# Fitting a nanobody to a PIN domain

The starting design is a nanobody that sits on an acidic surface of a PIN domain-containing protein from Nitrospirota.

Target: MVIIDTGPIVAFFDESEPSHEICKSTLKKIKVPLLTSWPVLTESFYLLGDWRKGQSELWDFIIAGGLNVYDIPSSDFGRLRDLMEKYSDKPMDLADATLVLIAEIQKIKTVFTLDRDDFYLYRPKHFTHFNIIPG

Starting binder: QVQLAESGGGLVQPGGSLRLSCSASGGFDRILTMGWYRQAPGKQRELVASIRLRGNYKTNYADSVKGRFTISRDNVEKRVYLEMNNLKPEDTAVYYCNAERMFWEYWGQGTQVTVSS

The predicted pose of the binder on its target:
């Protein structure tokens, strides 16, 4: 599986984004399921804004199975808080914290993000670093 | 962490023009809206203009600047511009760049615009 962040989701569904073409080509190379979180999806819907184009197309993609959403159980909320405290100087937002948590639980090394600087700094428990795409 | 840097302020005669620029670094792809606020001495900070960076295109202008100021974006260069034409003495203020994420707001340090003979 590959973990996907807000940036690539928004760039894929908005042709006016400068990263649209690189995110589209990167997505075509991914032959495994995409995994994300509700905080990332909430931010993605916020940034896409317009129900008629961006939000409706994102819903269609999710419903068709293009994105899988990881359900974070309440027993893991303590780890989310600890991650946000660990990276408080950055700061880490909840969306990033959920992706790092998912990487730890599911042992997924690869993240699809446009925030290379941020994900370069994160150190999930089981890895020395993320494998960041596009590369 | 979003960092904002303004440029393009200065001294100009009434009727003149200036172009303000604001660059954003860190997290630009997660910013919904950027804009310009201004604060004259003894007055409250007020919105001048704002522009959506993604999703549907949308601009907003204060009534006092409509038709004279134009906000624009360059998402490749990660910049927002304010073209200020037909400047008046009442436009004299410190102009601040602003960026809005879903839960966070960021401010530049400001650039002085002075419209004076």
């Amino acid at each position: 599986m590959v973990i996907i962040d807000t940036g690539p989701i928004v760039a894929f569904f908005d042709e006016s984004e400068p990263s649209h073409e690189i995110c589209k080509s990167t997505l075509k190379k991914i032959k495994v399921p995409l995994l994300t979180s509700w905080p990332v999806l909430t931010e993605s819907f916020y940034l896409l804004g317009d129900w008629r184009k961006g939000q409706s197309e994102l819903w269609d993609f999710i419903i068709a199975g293009g994105l899988n959403v990881y359900d974070i159980p309440s027993s893991d909320f303590g780890r989310l808080r600890d991650l946000m405290e660990k990276y408080s100087d950055k700061p880490m937002d909840l969306a990033d914290a959920t992706l790092v948590l998912i990487a730890e639980i599911q042992k997924i090394k690869t993240v699809f993000t446009l925030d290379r600087d941020d994900f370069y700094l994160y150190r999930p428990k089981h890895f020395t670093h993320f494998n960041i795409i596009p590369g | 962490q979003v960092q904002l840097a303004e440029s393009g302020g200065g001294l100009v005669q009434p009727g003149g023009s200036l172009r303000l620029s604001c660059s954003a670094s860190g997290g630009f792809d997660r910013i919904l809206t950027m804009g310009w606020y201004r604060q004259a001495p003894g007055k409250q900070r007020e919105l001048v203009a704002s522009i959506r960076l993604r999703g549907n295109y949308k601009t907003n202008y204060a009534d006092s600047v409509k038709g004279r100021f134009t906000i624009s974006r360059d998402n490749v260069e990660k910049r927002v511009y304010l073209e200020m034409n037909n400047l008046k003495p009442e436009d004299t203020a410190v102009y601040y760049c602003n960026a809005e994420r879903m839960f966070w707001e960021y401010w530049g340090q400001g650039t002085q615009v002075t419209v004076s003979s």

The binder's Arg30 (CDR1), Arg54 (CDR2) and Arg101 (CDR3) form salt bridges with target carboxylates, while its Leu32 and Met102 rest against target Tyr46. All structures are model-generated, and their binding effects are predicted rather than measured.

Numbering is sequential along each chain, and residues belong to the binder unless marked as the target's. Each mutant is compared with its parent, the best design so far.

## Around target Tyr46 and Leu47

Is complex formation favoured or disfavoured by R101Y with M102R?

Prediction: Strongly disfavoured. In the parent's CDR3, Arg101 pairs with target Glu43 and Asp93, and Met102 lies against target Thr42, Glu43 and Tyr46. The mutant cannot be placed reliably, and neither substitution can be blamed alone.

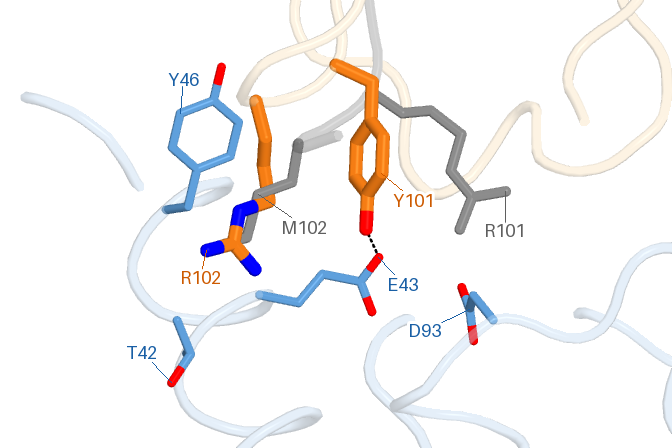
R101Y and M102R (old side chains gray, new orange) near target Thr42, Glu43, Tyr46 and Asp93 (blue). These views use one predicted model apiece and draw its polar contacts as dashes; the text goes by what most predictions agree on, which may be fewer bonds.

Up, down or flat: where does L32Y take binding?

Prediction: Far down. Leu32 in CDR1 nestles against target Tyr46 and Leu47. With tyrosine, no dependable pose emerges, perhaps because the ring is too bulky.

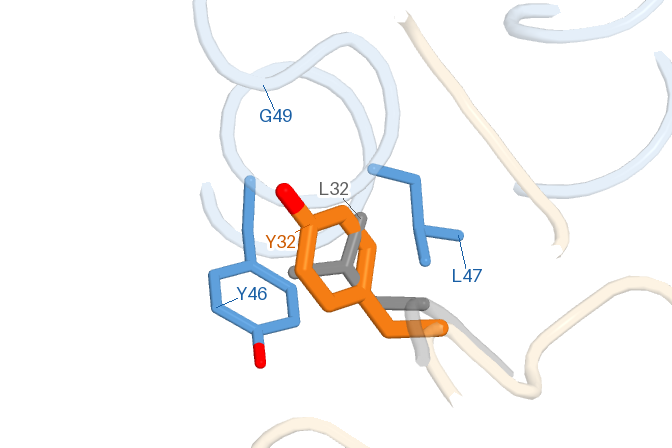
L32Y beside target Tyr46, Leu47 and Gly49.

Is binding better after R54S with R101N?

Prediction: No, it is much worse. Arg54 pairs with target Glu17 and touches target Leu47, while Arg101 bridges to target Glu43 and Asp93. Both replacements are shorter and uncharged, but the mutant's placement is too uncertain to show which matters.

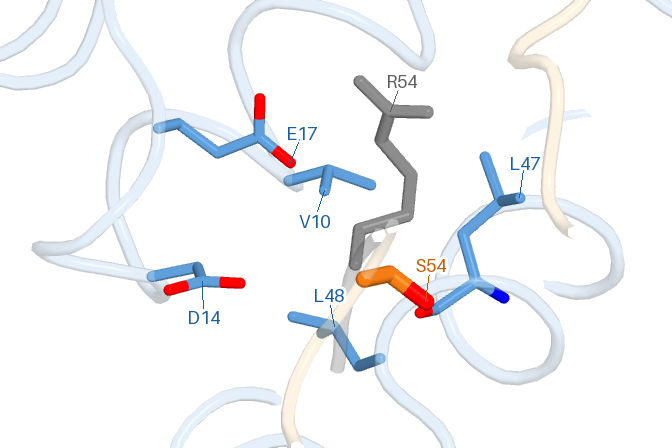
R54S, overlaid on the parent's pose, near target Asp14, Glu17 and Leu47.

Which label fits L32A: beneficial, detrimental or neutral?

Prediction: Beneficial, and this mutant becomes the parent. Ala32 keeps target Tyr46 but releases target Leu47, whose backbone gains a hydrogen bond from the binder's Arg52. A small side chain may let CDR2 settle, outweighing lost packing at target Leu114, Asp50 and Pro91.

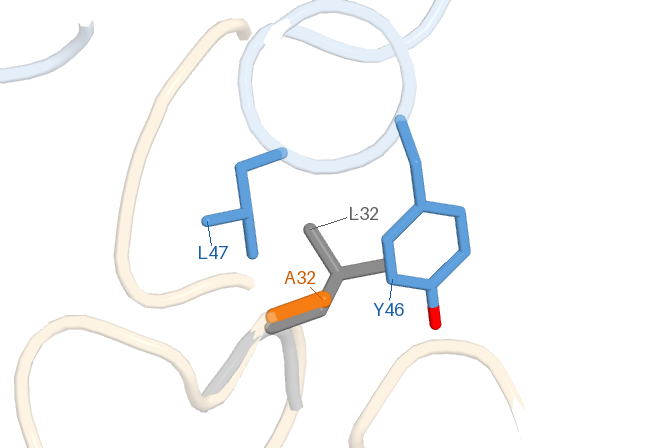
L32A beside target Tyr46 and Leu47.

## The acidic cluster and the CDR2 edge

Does R30T with R52S bind at least as well as the parent?

Prediction: No, it falls far short, with no reliable pose. Arg30 reaches a cluster of target acids: Glu43, Asp93, Asp96 and Asp115. Threonine lacks the length and charge for that role, and Ser52 probably cannot reach the backbone of target Leu47.

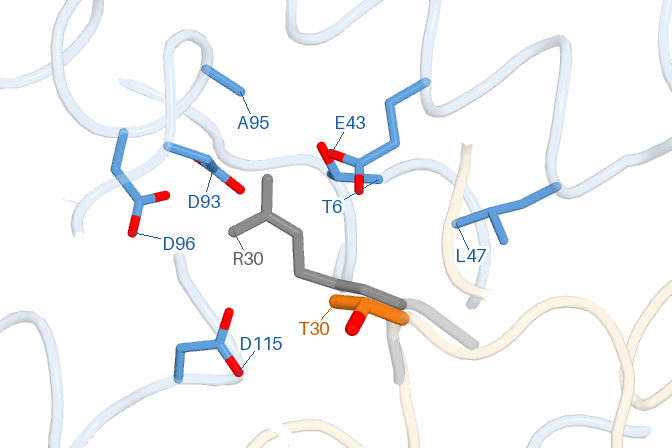
R30T, overlaid on the parent's pose, near target Glu43, Asp93, Asp96 and Asp115.

Is G55V with E100D an upgrade for binding?

Prediction: Yes, and both carry forward. Val55 in CDR2 keeps the backbone hydrogen bond to target Asp14 and adds nonpolar contact with target Leu48 and Trp51. Asp100 in CDR3 hydrogen-bonds to target Tyr46, which glutamate only grazed. Tyr57 also gains a hydrogen bond to target Ser16, and Asp29 meets target Gly7 and Leu114. Either substitution could be responsible.

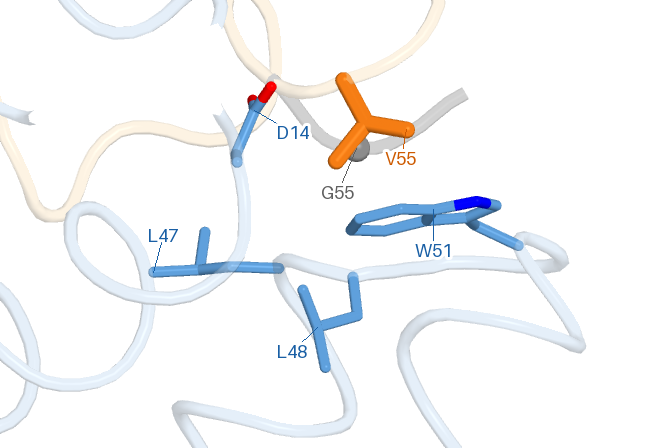
G55V near target Asp14, Leu48 and Trp51.

Does R30K with M102R favour or disfavour the complex?

Prediction: It strongly disfavours it. Lys30 stays in the cluster, trading target Asp115 for target Asp5. Arg102 loses methionine's packing against target Glu43, and Trp104 leaves target Pro91. Adding positive charge evidently need not help on an acidic surface.

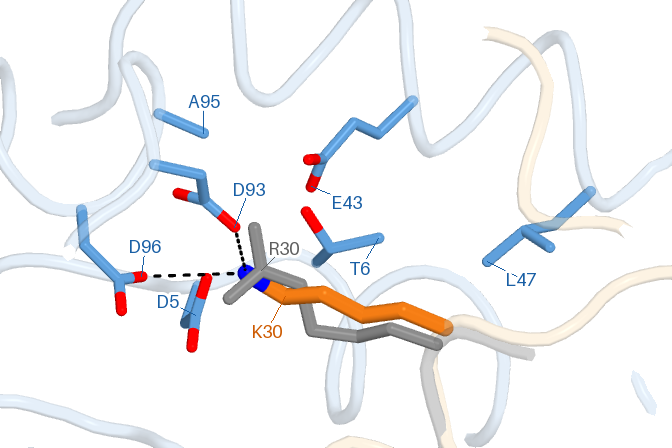
R30K among target Asp5, Glu43, Asp93 and Asp96.

Does binding go up, go down or stay flat with R30K and N56G?

Prediction: Sharply down. Lys30 loses target Asp115, while position 56 in CDR2 only skims the target before and after. Arg52 switches to target Asp50, and contacts with target Ser16 and Pro91 disappear. Lysine's compact amine may be a poor stand-in for arginine's broad guanidinium group.

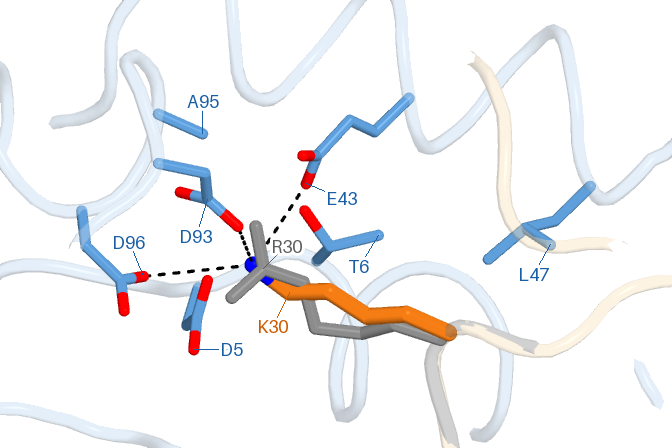
R30K near target Glu43, Leu47, Asp93 and Asp96.

Does N56G with Y57V make binding better?

Prediction: No, it is about the same, and the parent stays. Neither new CDR2 residue holds a steady contact, so Tyr57's hydrogen bond and packing with target Ser16 seem dispensable. Arg52 swaps target Leu47 for a salt bridge to target Asp50. Tolerance of N56G here points toward R30K as the previous mutant's problem.

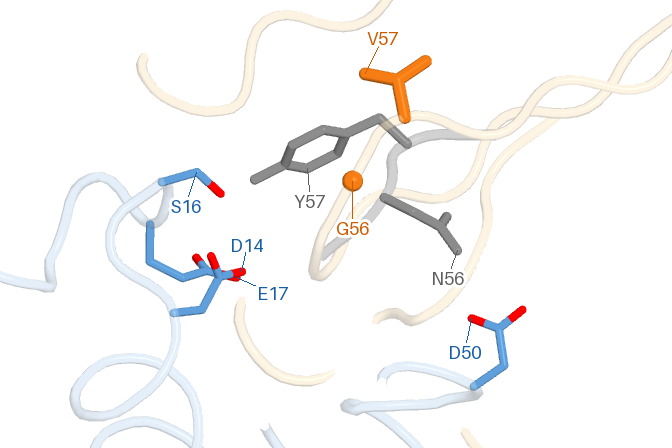
N56G and Y57V near target Asp14, Ser16 and Asp50.

Is V55I with M102K beneficial, detrimental or neutral?

Prediction: Highly detrimental. Ile55 keeps valine's contacts and adds packing against target Asp14. Lys102 retains only target Tyr46, and Trp104 leaves target Pro91. Losing methionine's uncharged fit against target Thr42 and Glu43 is the likelier cause.

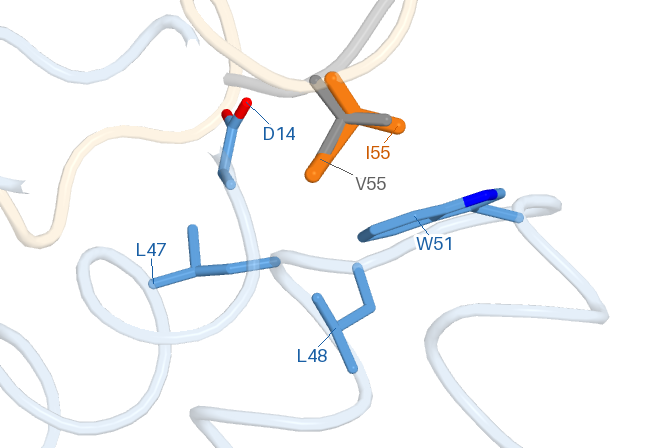
V55I beside target Asp14, Leu48 and Trp51.

## CDR1 and its neighbouring loops

Does D29G with Y57H at least equal the parent?

Prediction: Yes, it roughly matches the parent, without replacing it. Gly29 gives up packing against target Gly7 and Leu114 but removes a negative charge near target Asp115, effects that may cancel. His57 preserves the hydrogen bond to target Ser16.

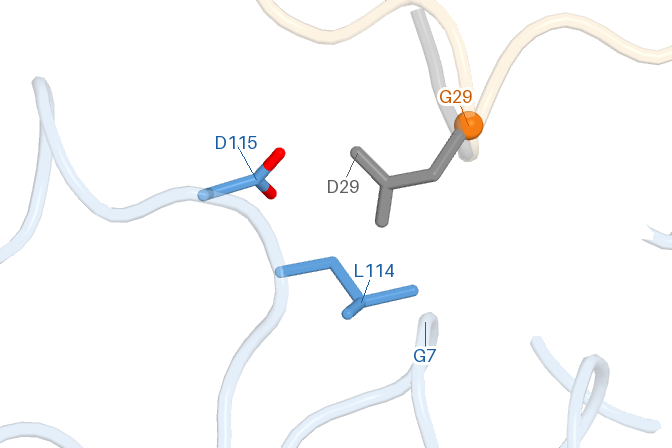
D29G near target Gly7, Leu114 and Asp115.

Is R30E with D100P an upgrade over the parent?

Prediction: No, it is a severe downgrade, with no trustworthy pose. The acids that pair with Arg30 would probably repel glutamate, and proline cannot reproduce Asp100's hydrogen bond to target Tyr46.

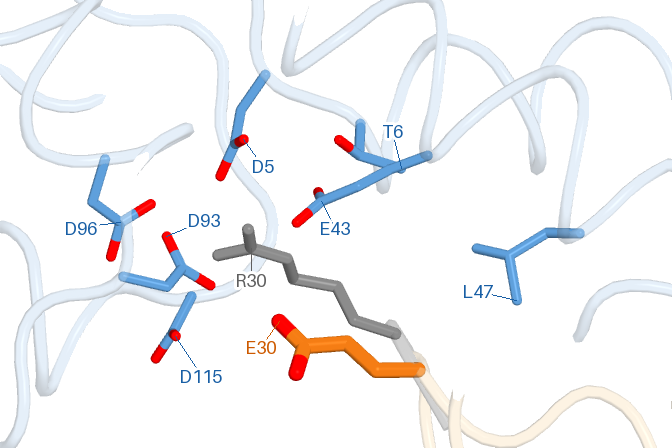
R30E with target Glu43, Asp93, Asp96 and Asp115.

Is complex formation favoured or disfavoured by G27D with R101G?

Prediction: Favoured, making this the new parent. Asp27 presses against target Asp115, which glycine only brushed, despite like charges there and at target Asp118. Gly101 forfeits the salt bridge to target Asp93, Arg30 loses target Asp115, and Asp100 loses its hydrogen bond to target Tyr46. These contacts do not explain the gain, but Arg101 is dispensable in this setting.

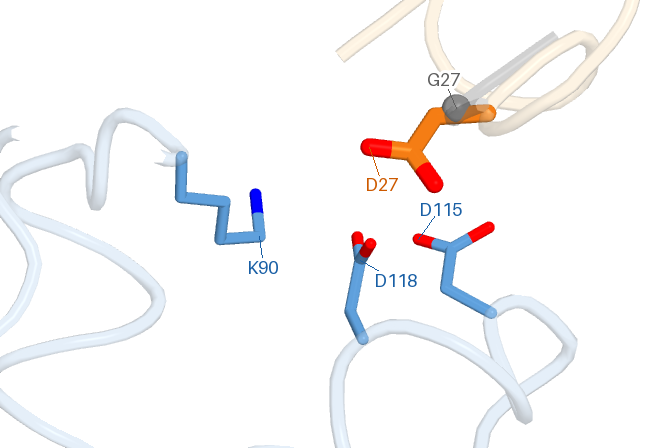
G27D near target Lys90, Asp115 and Asp118.

Up, down or flat: how does L53P with G101S affect binding?

Prediction: Far down, with no credible placement. Leu53 in CDR2 has no lasting target contact and Gly101 merely grazes target Tyr46, so lost contacts explain little. Altered loop shape is a possibility.

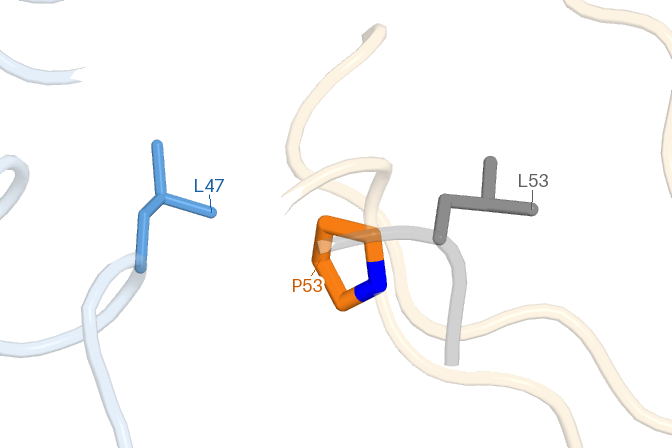
L53P near target Leu47.

Is binding better after D27K with R30P?

Prediction: No, it is far worse, and the pose is unresolved. Lysine might suit target Asp115 and Asp118, but proline cannot make Arg30's salt bridges and may distort CDR1.

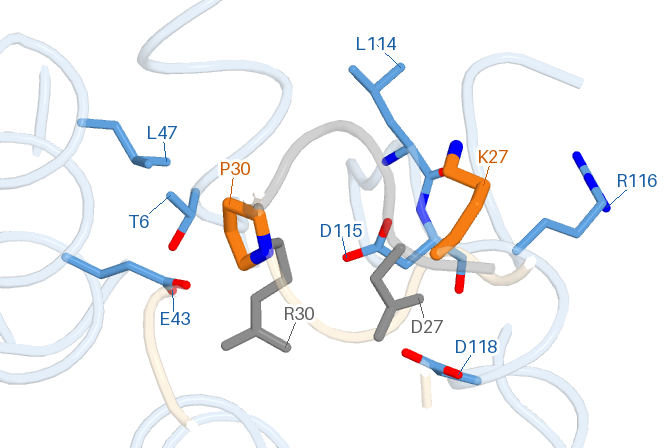
D27K and R30P, overlaid on the parent's pose, near target Glu43, Asp115 and Asp118.

## The rim of the interface

Which label fits R54K with W104R: beneficial, detrimental or neutral?

Prediction: Strongly detrimental. Lys54 keeps the salt bridge to target Glu17 but shifts its packing to target Leu47. In CDR3, Arg104 keeps target Pro91 but loses target Asp93. The missing aromatic surface may matter, and a new bridge from Asp27 to target Lys90 does not compensate.

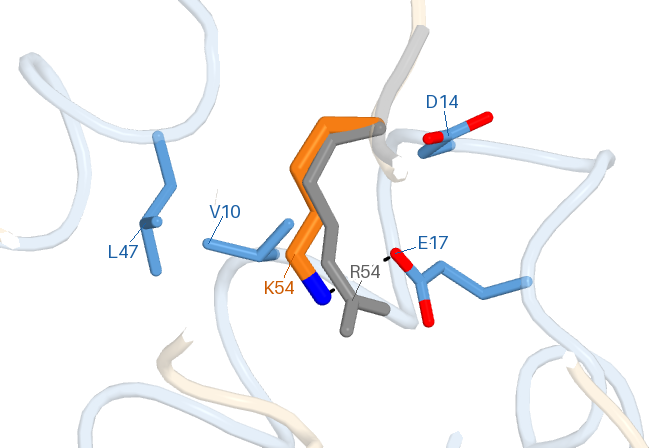
R54K near target Asp14, Glu17 and Leu47.

Does D29K with K58R clear the bar set by the parent?

Prediction: No, it falls far short. Asp29 lies against target Gly7 and Leu114, and Lys58 in CDR2 pairs with target Asp50. Lysine may crowd the site at 29, but without a reliable pose the cause stays open.

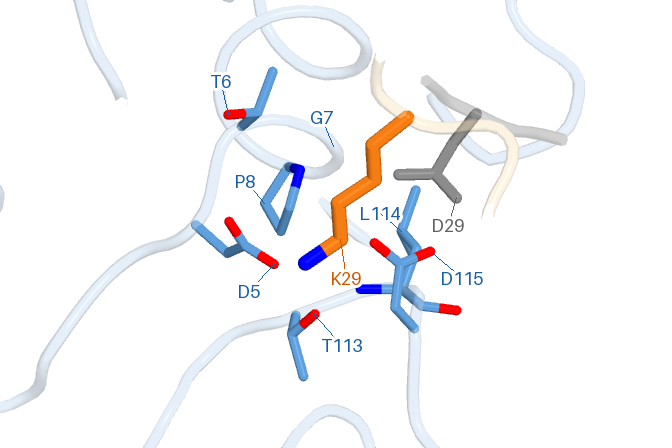
D29K, overlaid on the parent's pose, near target Gly7, Leu114 and Asp115.

Is D27S with R52S an upgrade for binding?

Prediction: No, it is a downgrade. Ser27 replaces a like-charge encounter with a hydrogen bond to target Asp118. However, Ser52 loses the backbone of target Leu47 and Tyr57 loses its bond to target Ser16, which may outweigh that gain.

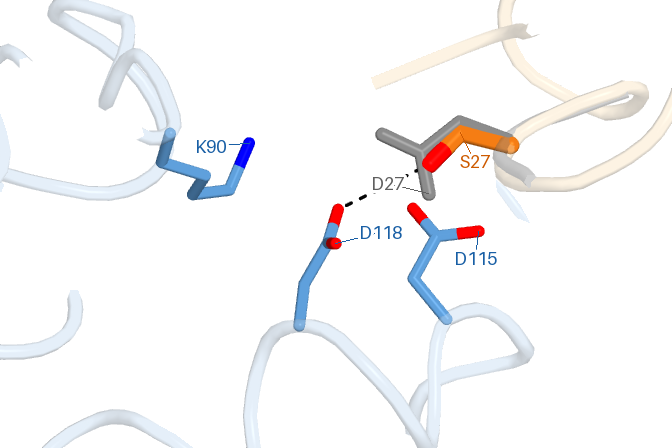
D27S near target Lys90, Asp115 and Asp118.

## The whole interface

The best design carries G27D, L32A, G55V, E100D and R101G. Its interface is confidently modelled, and it is predicted to bind far better than the start.

Final binder: QVQLAESGGGLVQPGGSLRLSCSASGDFDRIATMGWYRQAPGKQRELVASIRLRVNYKTNYADSVKGRFTISRDNVEKRVYLEMNNLKPEDTAVYYCNADGMFWEYWGQGTQVTVSS

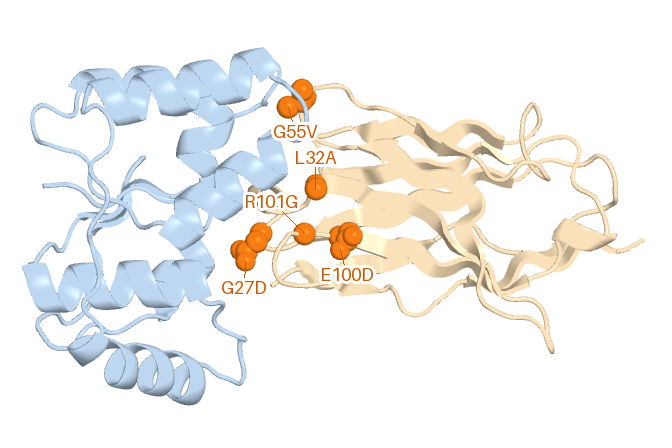
The final complex, with the target pale blue, the binder pale orange and the substituted side chains as orange spheres.

The predictions favour arginine at binder position 30, reaching target Glu43, Asp93 and Asp96. Around it they favour a small residue at 32 and methionine at 102 against target Tyr46, with the aromatic Phe103 and Trp104 beside target Asp93. In CDR2, the favoured design places a nonpolar valine at 55 against target Leu48 and Trp51, Arg52 at the backbone of target Leu47, and Arg54 and Lys58 opposite target Glu17 and Asp50. Positions 56 and 57 appear tolerant.

The predictions discourage replacing Arg30, even with lysine, and placing a bulky ring at 32, a positive charge at 102 or proline at 53. Only position 32 is varied alone, so the other preferences are inferred from paired substitutions and modelled contacts.